The target is the SWIRM domain of the Arabidopsis thaliana transcriptional adapter ADA2a.

Target sequence: PRIYSGLDTWDVDGLLGADLLSETEKKMCNETRILPVHYLKMLDILTREIKKGQIKKKSDAYSFFKVEPSKVDRVYDMLVHKGIGDST

Starting minibinder: MSLKERLKRIALEYVPQIEDLAESMSDDEARAVARAAARGLSPDEARLVDEVAEEVMKEAGMENKSERFRRKFLRLARAQIVHFLKKEQ

Folding the sequences together gives this model.
Amino acid sequence: PRIYSGLDTWDVDGLLGADLLSETEKKMCNETRILPVHYLKMLDILTREIKKGQIKKKSDAYSFFKVEPSKVDRVYDMLVHKGIGDST
Amino acid sequence: MSLKERLKRIALEYVPQIEDLAESMSDDEARAVARAAARGLSPDEARLVDEVAEEVMKEAGMENKSERFRRKFLRLARAQIVHFLKKEQ
């Protein structure tokens, strides 16, 4: 949960890369406190590794990143929403 | 608490993401991000941002990383701290 004051409320608008995100992506980044540039890089890495067959399920992705698995889960879910890499 | 300390506490939350970026970005990409973020900063603001970034790197335990990693980390940390500074206006 966030503990910042109203002045520190997380909002990705104005951050580098935020203008490349859909409203759904911004909402997810706001909820999870993921930097837009990091999100975009995570998408790139995940997409590549899924296409190479190195990632077949969500938990395969965890070792690629320093952030906690819950953030990785959300980005992976976004890829599935975009129709990338998830054939179940 | 002081502006400096607030910025540092906020930036420390994002250390794992800055680490990921420092590992995955080229030197040129990190330089470009830092340069874009620095547009319009006063000399005093630039000094504050530099100080905070250095303290974040030290407190996050990144001093033992390679020179290349530390350079990228500082550039990325500075860029994020500039954003937080602008939100604190």
């Amino acid at each position: 949960p966030r503990i910042y004051s109203g002045l520190d409320t997380w909002d990705v608008d104005g951050l580098l890369g935020a203008d490349l995100l859909s409203e759904t992506e911004k909402k997810m980044c706001n909820e999870t406190r993921i930097l837009p540039v990091h999100y975009l890089k995570m998408l790139d890495i995940l997409t590549r590794e899924i296409k190479k067959g190195q990632i077949k399920k969500k938990s395969d992705a965890y070792s690629f990143f320093k952030v906690e698995p819950s953030k990785v889960d959300r980005v992976y879910d976004m890829l599935v929403h975009k129709g990338i890499g998830d054939s179940t | 608490m002081s502006l400096k300390e607030r910025l540092k506490r906020i930036a420390l939350e994002y250390v794992p993401q800055i680490e990921d970026l420092a590992e995955s970005m080229s030197d040129d990409e990190a330089r470009a991000v830092a340069r874009a973020a620095a547009r319009g900063l006063s000399p005093d603001e630039a000094r504050l941002v530099d100080e905070v970034a250095e303290e974040v790197m030290k407190e996050a335990g990144m001093e033992n990383k390679s020179e290349r990693f530390r350079r990228k980390f500082l550039r990325l940390a500075r860029a994020q701290i500039v954003h937080f500074l602008k939100k604190e206006q």

All structures and binding outcomes here are in silico predictions from a modelled interface, not measurements.

## Trial 1

The starting binder receives R6→N, I10→Y, Q17→T and K87→Y. R6 has no stable partner, I10 rests on target Y4, and K87 hydrogen-bonds to the target D11 backbone. Q17, in helix 1, hydrogen-bonds to target H38 and the backbone of R33 and L35.

Predicted binding is greatly reduced, so the start remains the working design. The binder shifts, and T17 merely touches target H38. Threonine may be too short to reproduce glutamine's bonds, though the other substitutions could contribute.

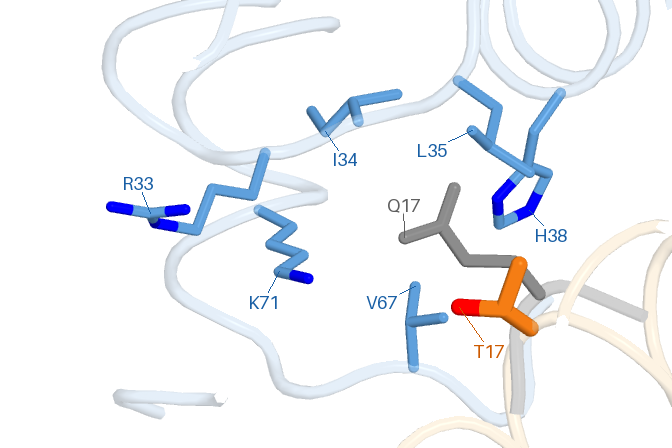
Binder Q17→T near target R33, L35 and H38, with the old side chain gray, the new one orange and target residues blue. Dashes in these pictures mark polar contacts in a single prediction; the text counts only contacts that most of the models share.

## Trial 2

The substitutions are R9→M, I10→V, L21→Q and F84→E. R9 makes no lasting contact, I10 meets target Y4, L21 lies against target V37, H38 and K41, and F84 in helix 4 touches target W10.

The variant underperforms badly in silico and cannot be placed reliably on the target. Making positions 21 and 84 polar plausibly removes hydrophobic contact, but neither change is isolated.

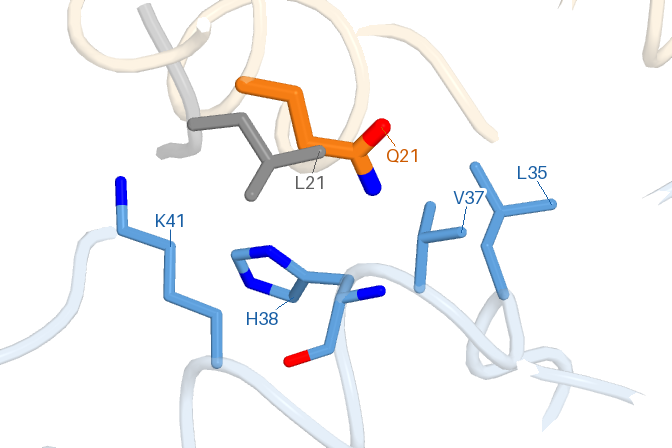
Binder L21→Q beside target V37, H38 and K41.

## Trial 3

R6→Q alone changes a helix 1 residue with no consistent target contact.

The result is a predicted loss. Q6 touches target I3 in a shifted pose, where binder E13 loses its salt bridge to target R33 and binder Y14 leaves target W10 and L35. New contacts near the target's N-terminus apparently fail to compensate.

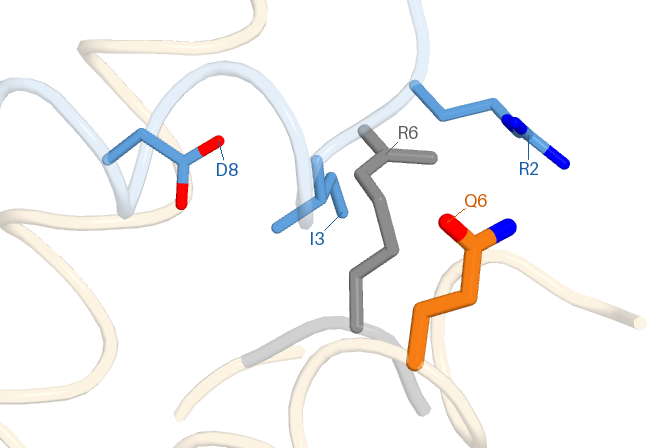
Binder R6→Q with target R2, I3 and D8.

## Trial 4

This trial combines I10→F, P16→L, Q17→F and V33→Y. I10 touches target Y4, P16 sits against target K66 and V67, and Q17 bonds to target R33, L35 and H38. V33, in helix 2, grazes target L16.

The modelled interface deteriorates sharply. The new aromatic rings all find contacts, but the binder moves, the hydrogen bonds at position 17 vanish, and binder D20 loses its bond to target H38. Added hydrophobic bulk seems a poor exchange for these polar interactions.

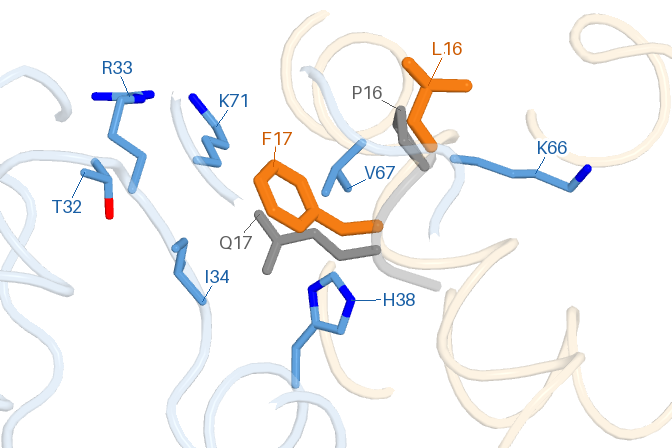
Binder Q17→F and P16→L among target I34, H38, K66 and V67.

## Trial 5

R6→Q is now joined by Y14→F and P16→A. R6 lacks a regular partner, Y14 lies on target W10, R33 and L35, and P16 meets target K66 and V67.

The variant outperforms the start in silico and becomes the working design, carrying all three substitutions. F14 and A16 keep the same partners, while Q6 only brushes target I3. The contacts do not explain the gain. Removing proline, which cannot donate a backbone hydrogen bond, may steady helix 1, but that change is not tested alone.

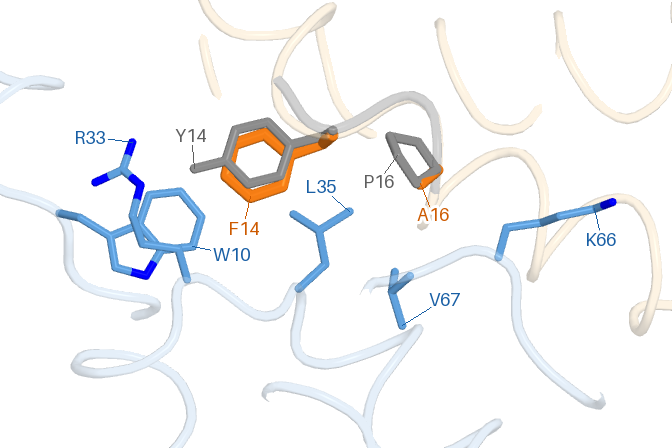
Binder Y14→F and P16→A with target W10, R33, L35, K66 and V67.

## Trial 6

The reversions Q6→R and F14→Y accompany Q17→D and Q80→E. Q6 grazes target I3, F14 covers target W10, R33 and L35, Q17 bonds to target R33, L35 and H38, and Q80 touches target L35.

Predicted binding is essentially unchanged, and the working design stays. D17 still hydrogen-bonds to target H38 and the L35 backbone, while R6 bonds to target S5. In this combination, aspartate appears to preserve enough of glutamine's polar role.

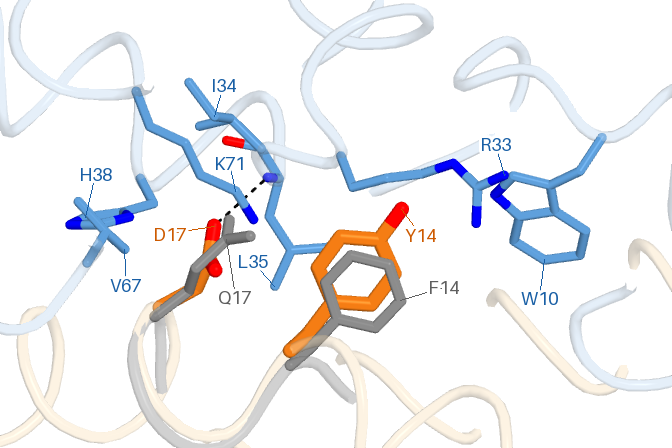
Binder Q17→D and F14→Y near target W10, R33, L35 and H38.

## Trial 7

Q6→R is tried by itself, replacing a glutamine in marginal contact with target I3.

The variant performs about equally in silico and is not kept. R6 only skims target R2. The preference for arginine in trial 3 therefore seems to depend on the surrounding sequence.

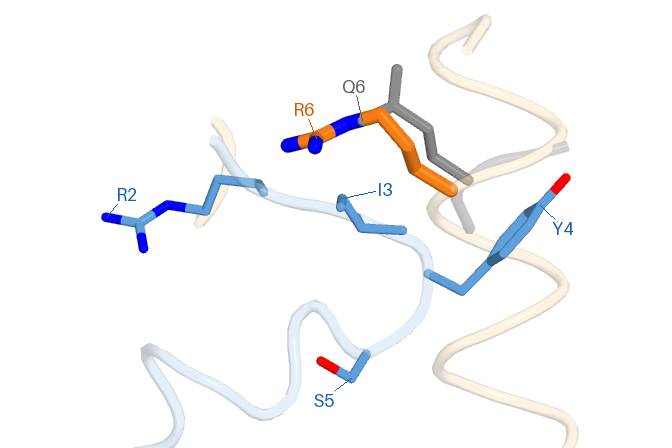
Binder Q6→R beside target R2, I3, Y4 and S5.

## Trial 8

Q17→T comes with S24→D, H83→V and K87→Y. Q17 bonds to target R33, L35 and H38, S24 touches target K41, and H83 rests on target L15 and L16. K87 forms a salt bridge with target D11 and bonds to the backbone of D11 and D13.

A large predicted loss follows. In a shifted pose, T17 keeps bonds to target L35 and H38 but not R33, and Y87 bonds to the target W10 backbone in place of lysine's polar contacts. Trial 1 shares these two substitutions, which casts suspicion on both without separating them.

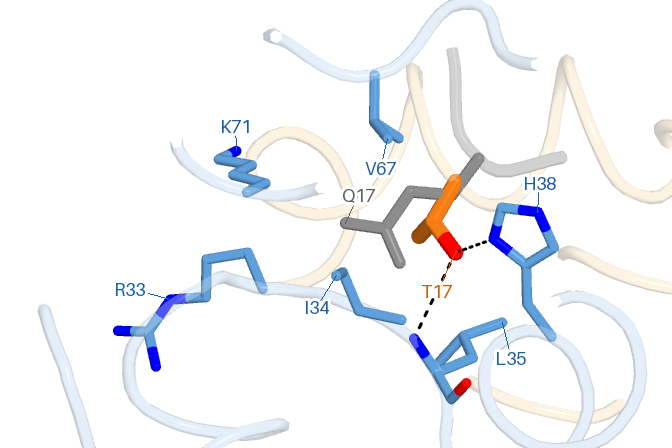
Binder Q17→T with target R33, I34, L35 and H38.

## Trial 9

D20→N removes a charge from helix 1. D20 hydrogen-bonds to target H38 and the K66 backbone, and also touches target F65.

The modelled interface holds level, and D20 stays. N20 makes the same hydrogen bonds, suggesting that size and bonding geometry matter more here than negative charge.

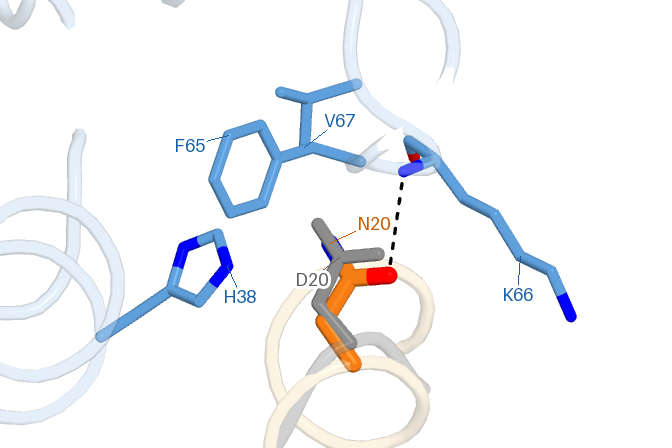
Binder D20→N near target H38, F65 and K66.

## Trial 10

Q17→Y is the only substitution. The glutamine sits among target I34, L35, H38 and V67, bonding to H38 and the backbone of R33 and L35.

This is predicted to diminish binding severely, and no dependable bound arrangement emerges. Tyrosine can hydrogen-bond, but its rigid ring probably cannot fit where the slender, flexible glutamine reaches the target backbone.

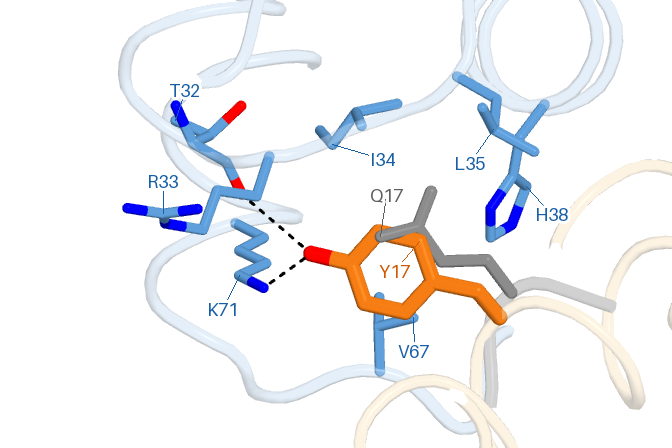
Binder Q17→Y among target R33, I34, L35, H38 and V67.

## Trial 11

E13→K, D20→M and E88→L replace three acidic residues. E13 pairs with target R33, D20 bonds to target H38 and K66, and E88 touches target L7.

Predicted binding is much reduced, leaving the binder's placement uncertain. K13 may repel target R33, and methionine would lack aspartate's hydrogen bonds, though their separate effects are unknown.

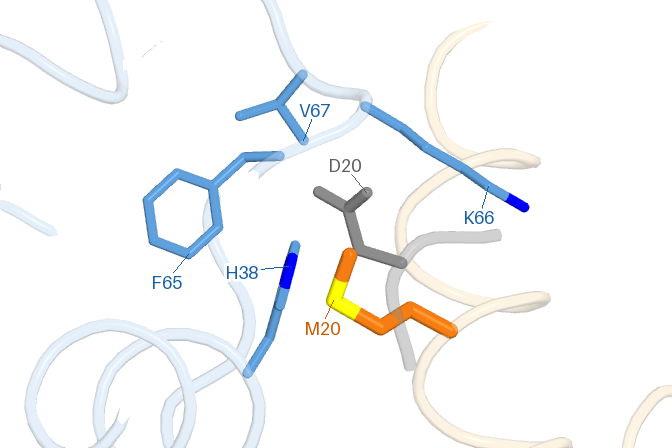
Binder D20→M with target H38, F65, K66 and V67.

## Trial 12

H83→Q alters helix 4 where the histidine lies against target L15 and L16.

There is a slight predicted gain, and Q83 enters the working design. It retains those contacts and adds a hydrogen bond to the target L16 backbone, while binder A36 also meets that leucine. The flexible amide likely reaches a backbone group that the histidine ring does not.

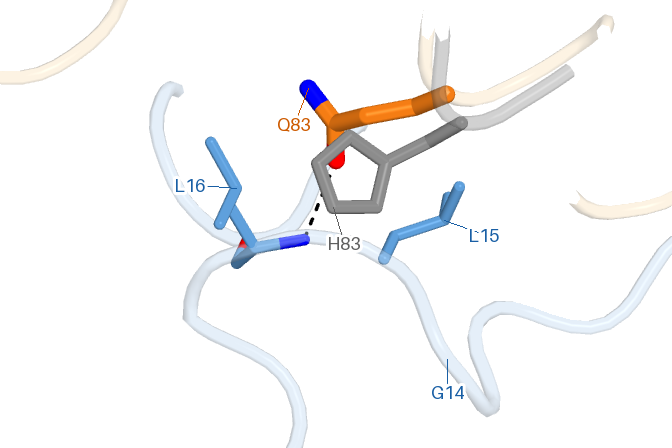
Binder H83→Q beside target G14, L15 and L16.

## Trial 13

K65→R changes a binder loop residue that has no persistent contact with the target.

Predicted binding is about the same, so K65 is retained. R65 also finds no partner, as might be expected of a conservative swap away from the interface. Contacts gained elsewhere with target I3 and Y4 bring no evident benefit.

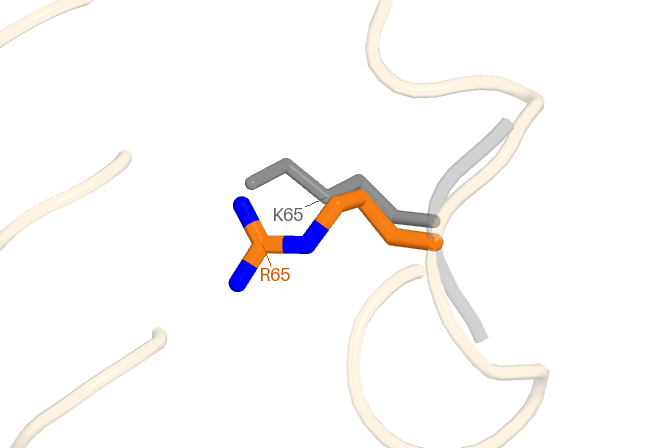
Binder K65→R, with no target residue near enough to draw.

## Trial 14

The substitutions are R9→E, Q80→T, V82→A and E88→M. R9 touches target L7, Q80 meets target L35, E88 lies by target R2 and I3, and V82 has no stable partner.

The modelled interface improves slightly, and all four join the working design. E9 hydrogen-bonds to target Y4, T80 stays on target L35, M88 touches target S5, and A82 remains unengaged. The new bond may help, but no single substitution can be credited.

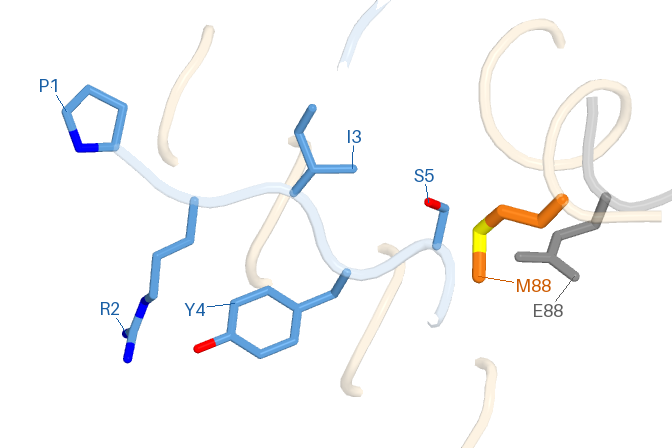
Binder E88→M near target R2, I3, Y4 and S5.

## Trial 15

F14→Y restores a hydroxyl to the ring that covers target W10, R33 and L35.

Neither a gain nor a loss is predicted, and F14 stays. Y14 keeps these partners and adds a hydrogen bond to target W10, so the ring itself seems to do most of the work. With trial 7, this points indirectly to P16→A as the useful change in trial 5.

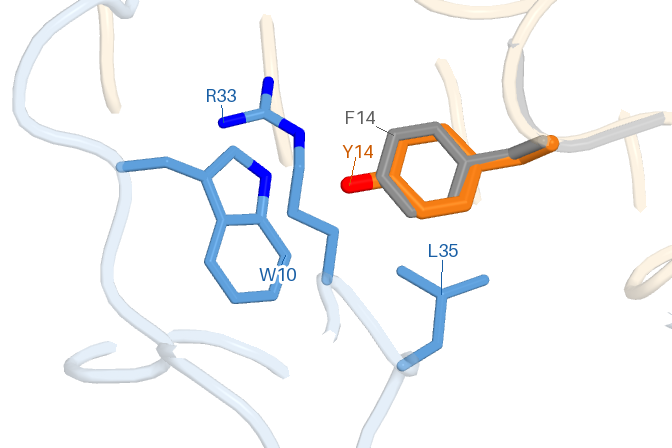
Binder F14→Y against target W10, R33 and L35.

## Trial 16

E9→L, A16→Q and F84→L are made together. E9 bonds to target Y4, A16 meets target K66 and V67, and F84 rests on target W10 and L35.

The variant roughly matches the working design in silico and is set aside. L9 contacts target I3 and Y4, Q16 keeps alanine's partners, and L84 only grazes target L7 and W10. These positions appear tolerant, although opposing effects could cancel.

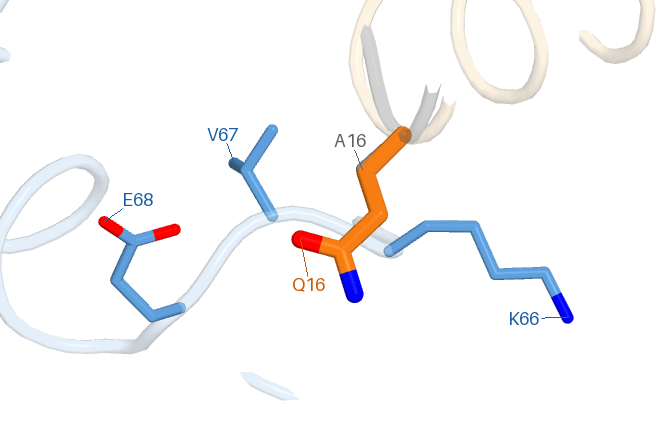
Binder A16→Q with target K66, V67 and E68.

## Trial 17

D20→K reverses the charge of the residue that bonds to target H38 and the K66 backbone.

The variant underperforms in silico. K20 instead bonds to the target F64 backbone and touches F65, and binder Q17 also loses its bond to target H38. Since neutral asparagine is tolerated, lysine's length or positive charge probably disrupts the bonding around this histidine.

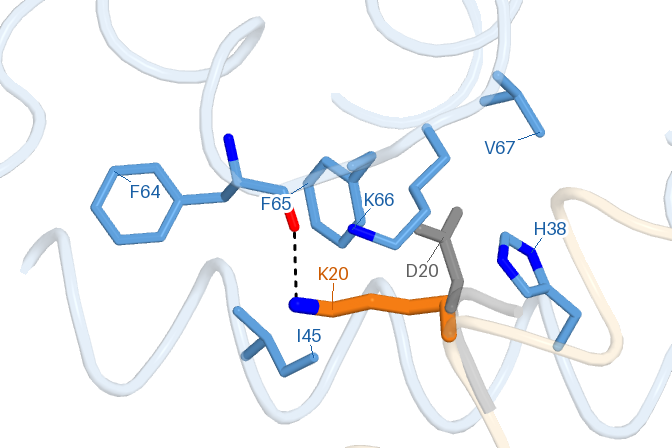
Binder D20→K near target H38, F64, F65 and K66.

## Trial 18

This trial makes E13→L, D20→V, L21→Q and K87→N. E13 and K87 form salt bridges with target R33 and D11, respectively. D20 bonds to target H38 and K66, and L21 lies on target V37, H38 and K41.

The predicted loss is large, with no trustworthy model of the complex. Removing charge pairs, hydrogen bonds and hydrophobic contact together probably leaves too little to position the binder.

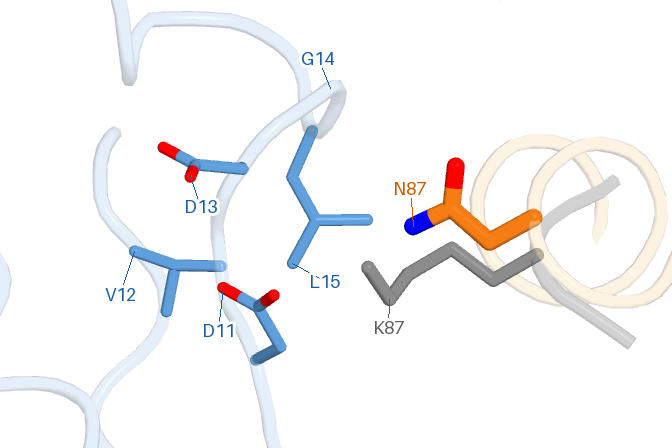
Binder K87→N beside target D11, D13 and L15.

## The resulting design

The best design is that of trial 14, which far outperforms the start in silico and has a confidently modelled interface. It carries R6→Q, R9→E, Y14→F, P16→A, Q80→T, V82→A, H83→Q and E88→M.

Final sequence: MSLKEQLKEIALEFVAQIEDLAESMSDDEARAVARAAARGLSPDEARLVDEVAEEVMKEAGMENKSERFRRKFLRLARATIAQFLKKMQ

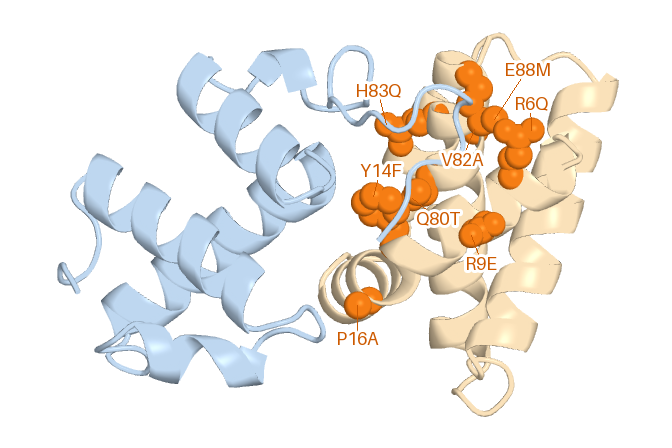
The whole final complex, with the target pale blue, the binder pale orange and side chains that differ from the start as orange spheres.

## What the predictions favor

The predictions favor polar side chains on binder helix 1 around target H38. Position 17 suits glutamine, which also reaches the target R33 and L35 backbone, and aspartate is tolerated in one combination. Position 20 suits a short hydrogen-bonding residue, aspartate or asparagine. Around this center, the best models keep an aromatic ring at 14 against target W10 and L35, leucine at 21 against target V37, and glutamates at 13 and 29 paired with target R33 and K41. Alanine appears preferable to proline at 16, on indirect evidence.

On binder helix 4, glutamine at 83 is modestly favored for reaching the target L16 backbone, and the best models retain lysine at 87 opposite target D11. Extra contacts with the target's N-terminus do not reliably improve predicted binding.

The clearest things to avoid in the binder are tyrosine at 17 and lysine at 20, each unfavorable on its own. Combined substitutions also argue, less directly, against threonine or phenylalanine at 17, hydrophobic residues at 20, glutamine at 21, and giving up the salt bridges at 13 and 87.